User: A phenylalanine on one of the target's helices offers a binder a broad aromatic face. The target is DNA gyrase subunit A from an unclassified Arthrobacter, possibly just one domain of it.

Target: MDEDERQLRQQLMLHEALVQAMDRRDEVFHEIEDSQDMDEAIRRVGQLLGLDEHGSRAVLDMQARTFTRDRRRAIASFAEELRSRLPDRR

Starting minibinder: MKERDRKAIELLLEAARRLSETNDEVVVVKSGDIVLEFHRDGDVRIVGEKENSEGVRRFVKFIAHLYWVTGSYELVKSLIERFLEEN

This is the structural model for those sequences.
């Protein structure tokens, strides 16, 4: 996998993590509420959504303002753009 | 990684740090003839960007967008530092 494709996939995975978290926000919030600390929340959210540490941290660092319609659309649009730049080969 | 690309990424990190420490809408950072403008609204510009690789230009835009969405300096710092280590 060339360097540009690897970078694009990393960027896409992180934005997809945010999209998933917003779509499944009730589940995410319950995992956070059940966690004792940040380390546990990272693990639980990562298991819930199938994320690596960076994806889980992005979800946990989301600000409440990220849930406004314009920001949700921006995240989804960015993910779509990244997806369109990747080869359809898997 | 080319020296000019590394300098752009280092400026990106400095700009993100300054944005995290102030309420400014834009931070401008410079190294030699490279000027980077990092806007809190997710816009970013590099004077002389044609001399940077496409991958670096794309990464810079990705970080600015991510900072706009999350407001998280720790997240973008971690990603920038990882980029510098891997390239």
């Amino acid at each position: 996998m060339d360097e540009d494709e690897r970078q694009l996939r990393q960027q896409l995975m992180l934005h997809e993590a945010l999209v998933q978290a917003m779509d499944r926000r009730d589940e995410v919030f319950h995992e956070i509420e059940d966690s004792q600390d940040m380390d546990e929340a990272i693990r639980r959210v990562g298991q819930l959504l199938g994320l690596d540490e960076h994806g889980s941290r992005a979800v946990l660092d989301m600000q409440a303002r990220t849930f406004t319609r314009d920001r949700r659309r921006a995240i989804a649009s960015f993910a779509e753009e990244l997806r369109s730049r990747l080869p359809d080969r898997r | 990684m080319k020296e000019r690309d590394r300098k752009a990424i280092e400026l990106l990190l400095e700009a993100a740090r300054r944005l995290s420490e102030t309420n400014d809408e834009v931070v401008v950072v410079k190294s030699g003839d490279i000027v980077l403008e990092f806007h809190r609204d997710g816009d970013v510009r590099i004077v002389g960007e044609k001399e940077n690789s496409e991958g670096v230009r794309r990464f810079v835009k990705f970080i600015a967008h991510l900072y706009w969405v999350t407001g998280s300096y720790e997240l973008v710092k971690s990603l920038i530092e990882r980029f510098l280590e891997e390239n």

How does the binder meet that residue?

Reply: Its second helix lies against that phenylalanine, target F78, while its third runs past target H54 and A58. All structures and outcomes here come from modelling, without experimental testing. Each design makes substitutions in the parent, the best binder so far.

User: What do D5N and R58W do?

Reply: Computed binding goes up, making this the parent. Binder R58 forms a salt bridge with target D4 but sits near the positive R85. Tryptophan gives up that bridge and rests against target F78, E81, L82 and R85. Added burial and less repulsion probably help, although D5N, away from the interface, comes along too.

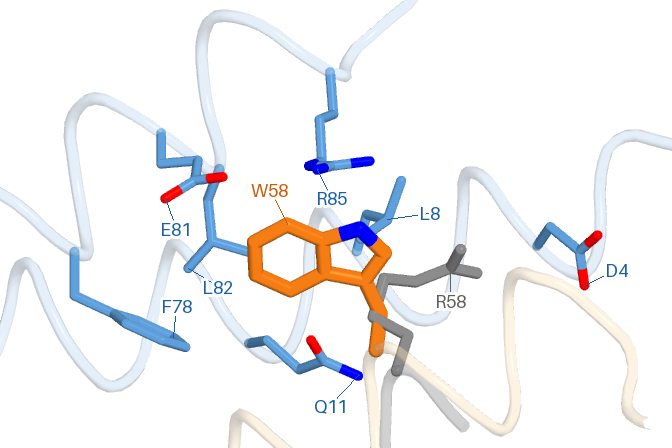
R58W near target D4, F78, L82 and R85, with the old side chain gray, the new one orange and target residues blue. Only one of the repeated predictions is pictured each time, with dashes for its possible hydrogen bonds; some don't hold up in repeat predictions, and the text doesn't count them.

User: What about F62L, S78W and F83N?

Reply: The design scores far below the parent. Binder F62 had covered target Q11, L14, H15 and F78, while binder S78 hydrogen-bonded to H54 and F83 touched Q7. No reliable complex emerges, so the cause is unresolved.

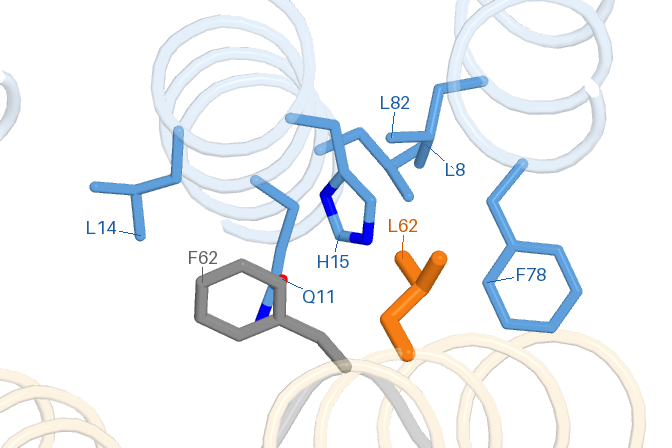
F62L with target Q11, L14, H15 and F78.

User: And L75F alone?

Reply: It is predicted to be very harmful, so the parent stands. The leucine, on the third helix, contacts target A58. With phenylalanine the binder's placement is uncertain, perhaps because these surroundings cannot accommodate the ring.

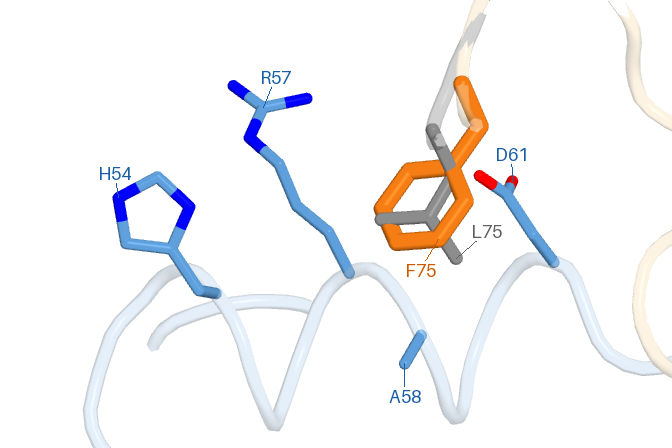
L75F with target H54, R57, A58 and D61.

User: What if F62S, L75F and R82E come together?

Reply: The modelled interaction gets much stronger, and all three carry forward. Binder S62 hydrogen-bonds to target Q11, F75 spreads across target H54, R57 and A58, and E82 keeps arginine's hydrogen bond to H54. Since L75F alone is unfavorable, context matters: shrinking residue 62 may let the helices settle so the ring fits.

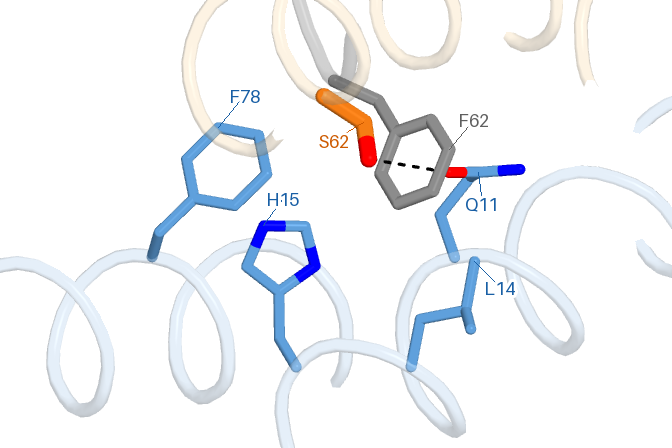
F62S with target Q11, L14, H15 and F78.

User: How do F59Y, K61A and F75L fare?

Reply: Computed binding goes down sharply, and the parent stays. Binder Y59 adds target Q7 to its Q11 contact, but A61 scarcely reaches target F78, and L75 loses R57. Either loss of packing could matter.

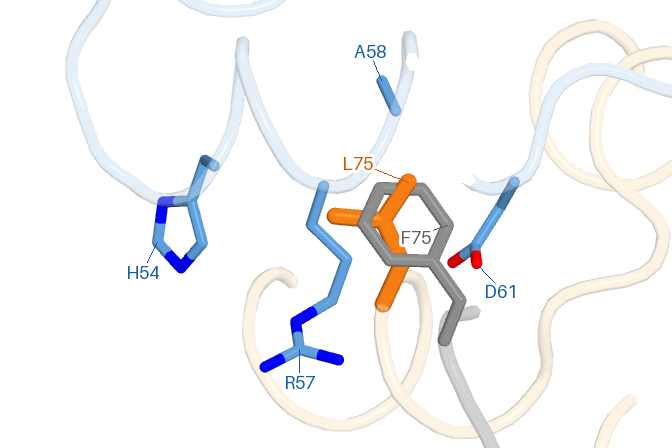
F75L with target H54, R57, A58 and D61.

User: What happens with L79F and F83Y?

Reply: The pair scores far below the parent and is dropped. Binder L79 had nestled against target L14 and H54, and F83 against Q7. Larger side chains may crowd the third helix's face, but there is no dependable structure to check.

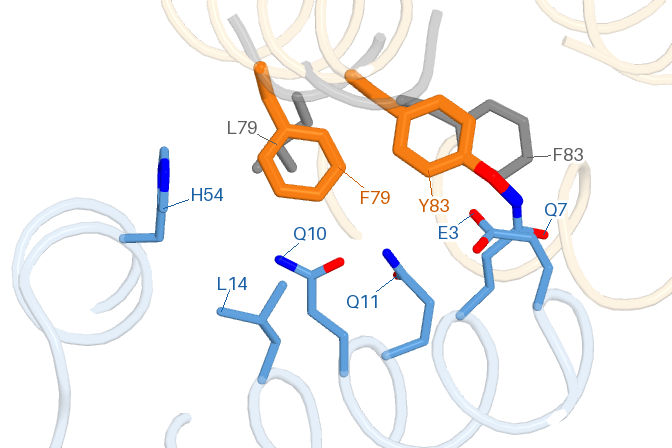
L79F and F83Y with target Q7, Q11, L14 and H54.

User: What does H65Y do?

Reply: It makes the modelled interaction much weaker and is set aside. Histidine lies against target F78, and tyrosine also reaches target H15 and I75. Meanwhile binder W58 shifts from target F78 and E81 toward Q7 and Q11. The larger ring may therefore gain its contacts at a neighbor's expense.

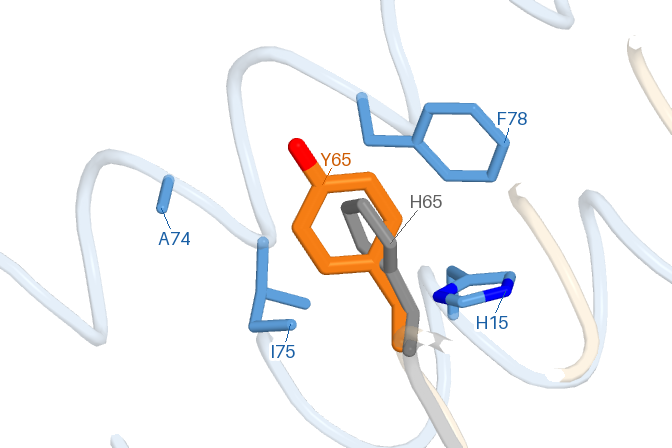
H65Y with target H15, I75 and F78.

User: And S62F?

Reply: This reversal is predicted to be very harmful, leaving the parent unchanged. Serine had fitted against target Q11 and F78, whereas phenylalanine yields no convincing arrangement. As in the L75F design, rings at both binder positions 62 and 75 appear incompatible.

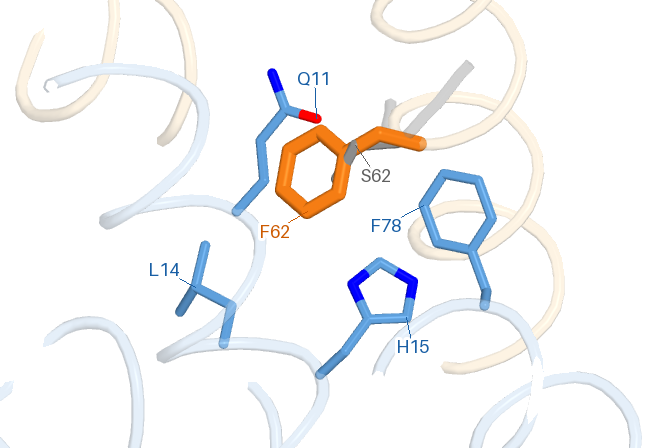
S62F with target Q11, L14, H15 and F78.

User: How about S53G with L79I?

Reply: Computed binding goes down steeply, so neither is kept. Binder S53, in a loop, had only grazed target D4, while L79 met L14 and H54. Glycine may loosen the loop, or isoleucine's branching may fit poorly; the complex is too uncertain to tell.

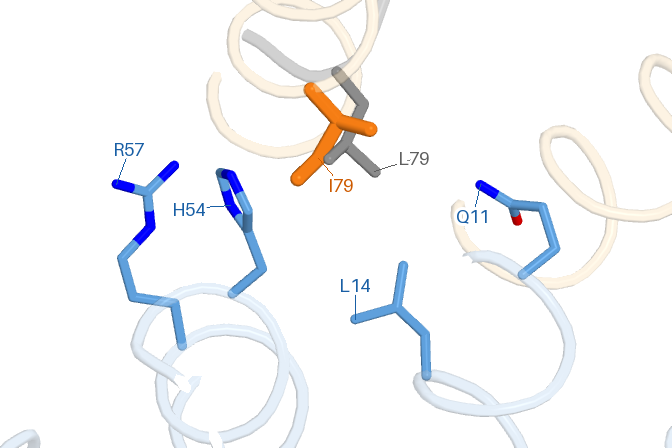
L79I with target Q11, L14, H54 and R57.

User: What comes of F75W?

Reply: It scores far below the parent, which keeps phenylalanine. Tryptophan retains target H54, R57 and A58, adding contact with L14 and a hydrogen bond to H54. Those contacts do not explain the drop, though the bigger ring might strain the fit.

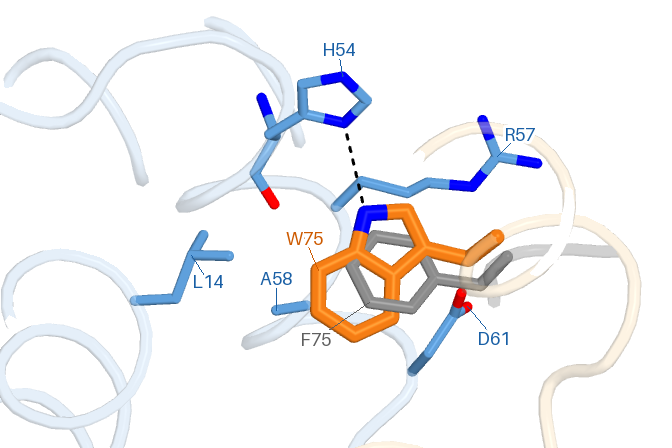
F75W with target L14, H54, R57 and A58.

User: What about D43N, I46L and S62G?

Reply: The modelled interaction gets stronger, and this becomes the parent. Binder positions 43 and 46 lie on a strand clear of the target. Glycine surrenders serine's hydrogen bond to target Q11 and only brushes Q11, H15 and F78, while binder L66 regains target L14. Closer seating of the helix is plausible, though the strand substitutions may contribute.

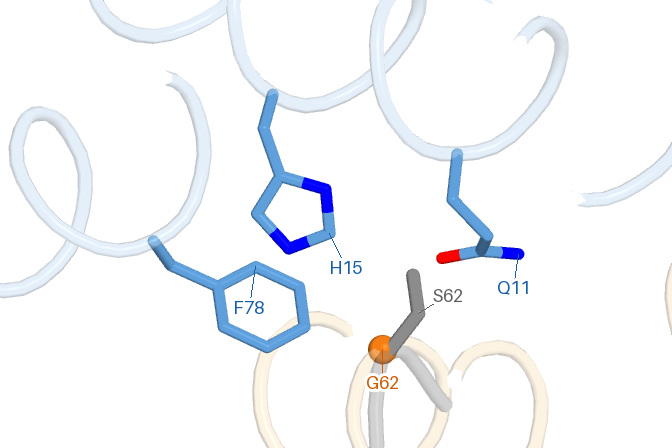
S62G with target Q11, H15 and F78.

User: And R4E, E54P and W58R?

Reply: Together they are predicted to be harmful and are not retained. Binder position 4 makes no lasting contact, but proline removes binder E54's salt bridge to target R85 and its contact with L8. Arginine loses tryptophan's hydrophobic contacts and puts positive charge beside R85.

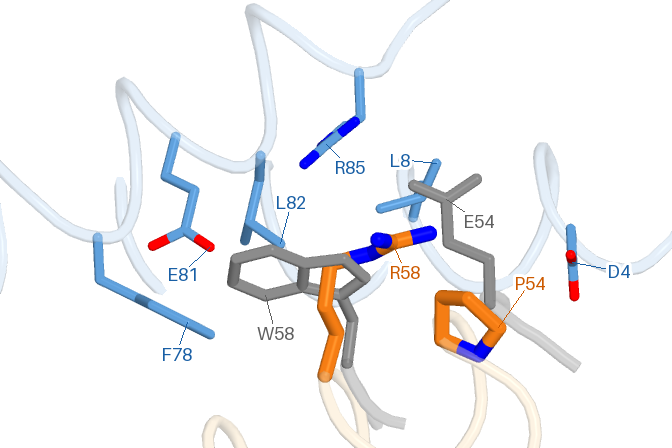
W58R and E54P with target L8, F78, L82 and R85.

User: What does W58R do by itself?

Reply: Computed binding goes down, so tryptophan stays. Arginine touches target L82 and R85 but loses L8, F78 and E81, and binder S53 and G55 lose their hydrogen bonds to target D4. This isolates position 58, suggesting that a broad, uncharged ring suits the patch better than a positive charge.

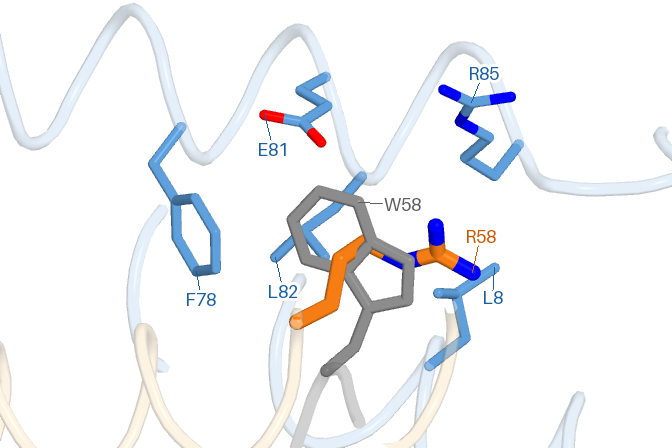
W58R with target L8, F78, E81, L82 and R85.

User: How do S53G, G62T and I63K turn out?

Reply: The modelled interaction gets much weaker, and the parent holds. Binder S53 had hydrogen-bonded to target D4, and G62 and I63 had skimmed Q11. Losing that bond, adding bulk or introducing charge could each hurt, but no trustworthy placement distinguishes them.

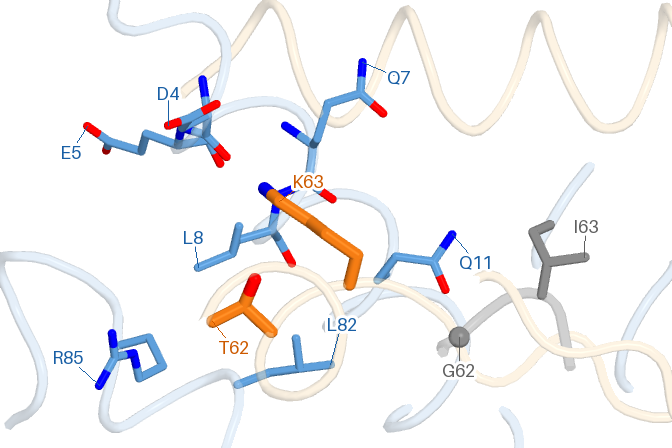
G62T and I63K, laid onto the parent's pose, with target Q7, L8 and Q11.

User: What about S53T, L79Y and E86A?

Reply: This design scores far below the parent and is discarded. Binder T53 lacks serine's hydrogen bond to target D4. Y79 keeps target H54, reaches Q10 and L14, and hydrogen-bonds to Q11, while binder position 86 stays out of contact. The lost bond or tyrosine's bulk may outweigh those additions.

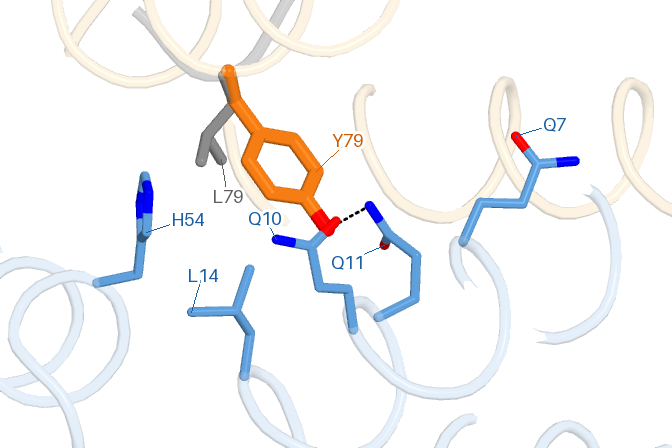
L79Y with target Q10, Q11, L14 and H54.

User: And F83L?

Reply: It is predicted to be helpful and carries forward. Both side chains, late in the third helix, rest against target Q7, and binder V69 loses contact with target I75 and a backbone hydrogen bond to Q63. The contacts leave the gain unexplained.

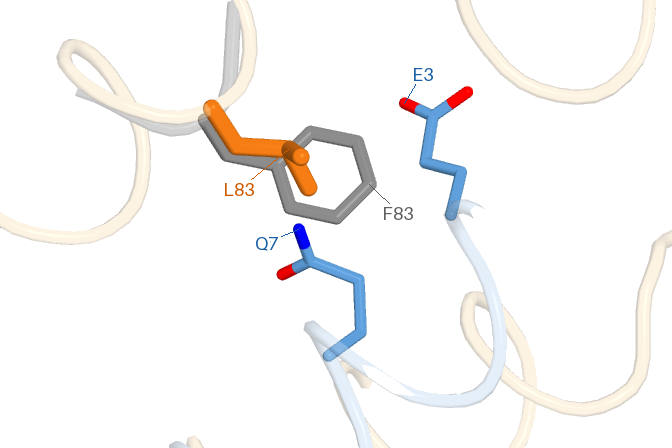
F83L with target E3 and Q7.

User: Which design comes out best, and what does this target want?

Reply: The F83L design is best, with computed binding far above the start and a confidently predicted interface. It also carries D5N, D43N, I46L, R58W, S62G, L75F and R82E.

Final binder: MKERNRKAIELLLEAARRLSETNDEVVVVKSGDIVLEFHRDGNVRLVGEKENSEGVRWFVKGIAHLYWVTGSYEFVKSLIEELLEEN

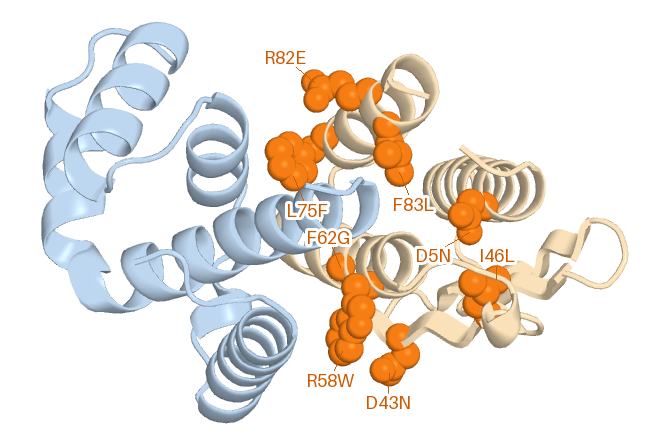
The whole final complex, with the target pale blue, the binder pale orange and side chains that differ from the start as orange spheres.

On the second helix, the predictions favor tryptophan at binder position 58, covering target L8, F78, E81, L82 and R85, and histidine at 65 against target H15 and F78. Between them, position 62 does best as glycine or serine, paired with phenylalanine at 75 on the third helix, across target H54, R57 and A58. Leucine suits binder position 79, beside target L14 and H54, and 83, beside Q7.

Polar contacts complete the modelled interface: binder S53 with target D4, binder E54 with target R85, and binder E82 with target H54. Their individual worth is untested, as is leucine's at 79, since those positions change only alongside others.

The predictions argue against arginine at binder position 58, tyrosine at 65, tryptophan at 75, and phenylalanine at both 62 and 75. Larger rings can touch more of this target while lowering computed binding, so each side chain needs to fit with its neighbors.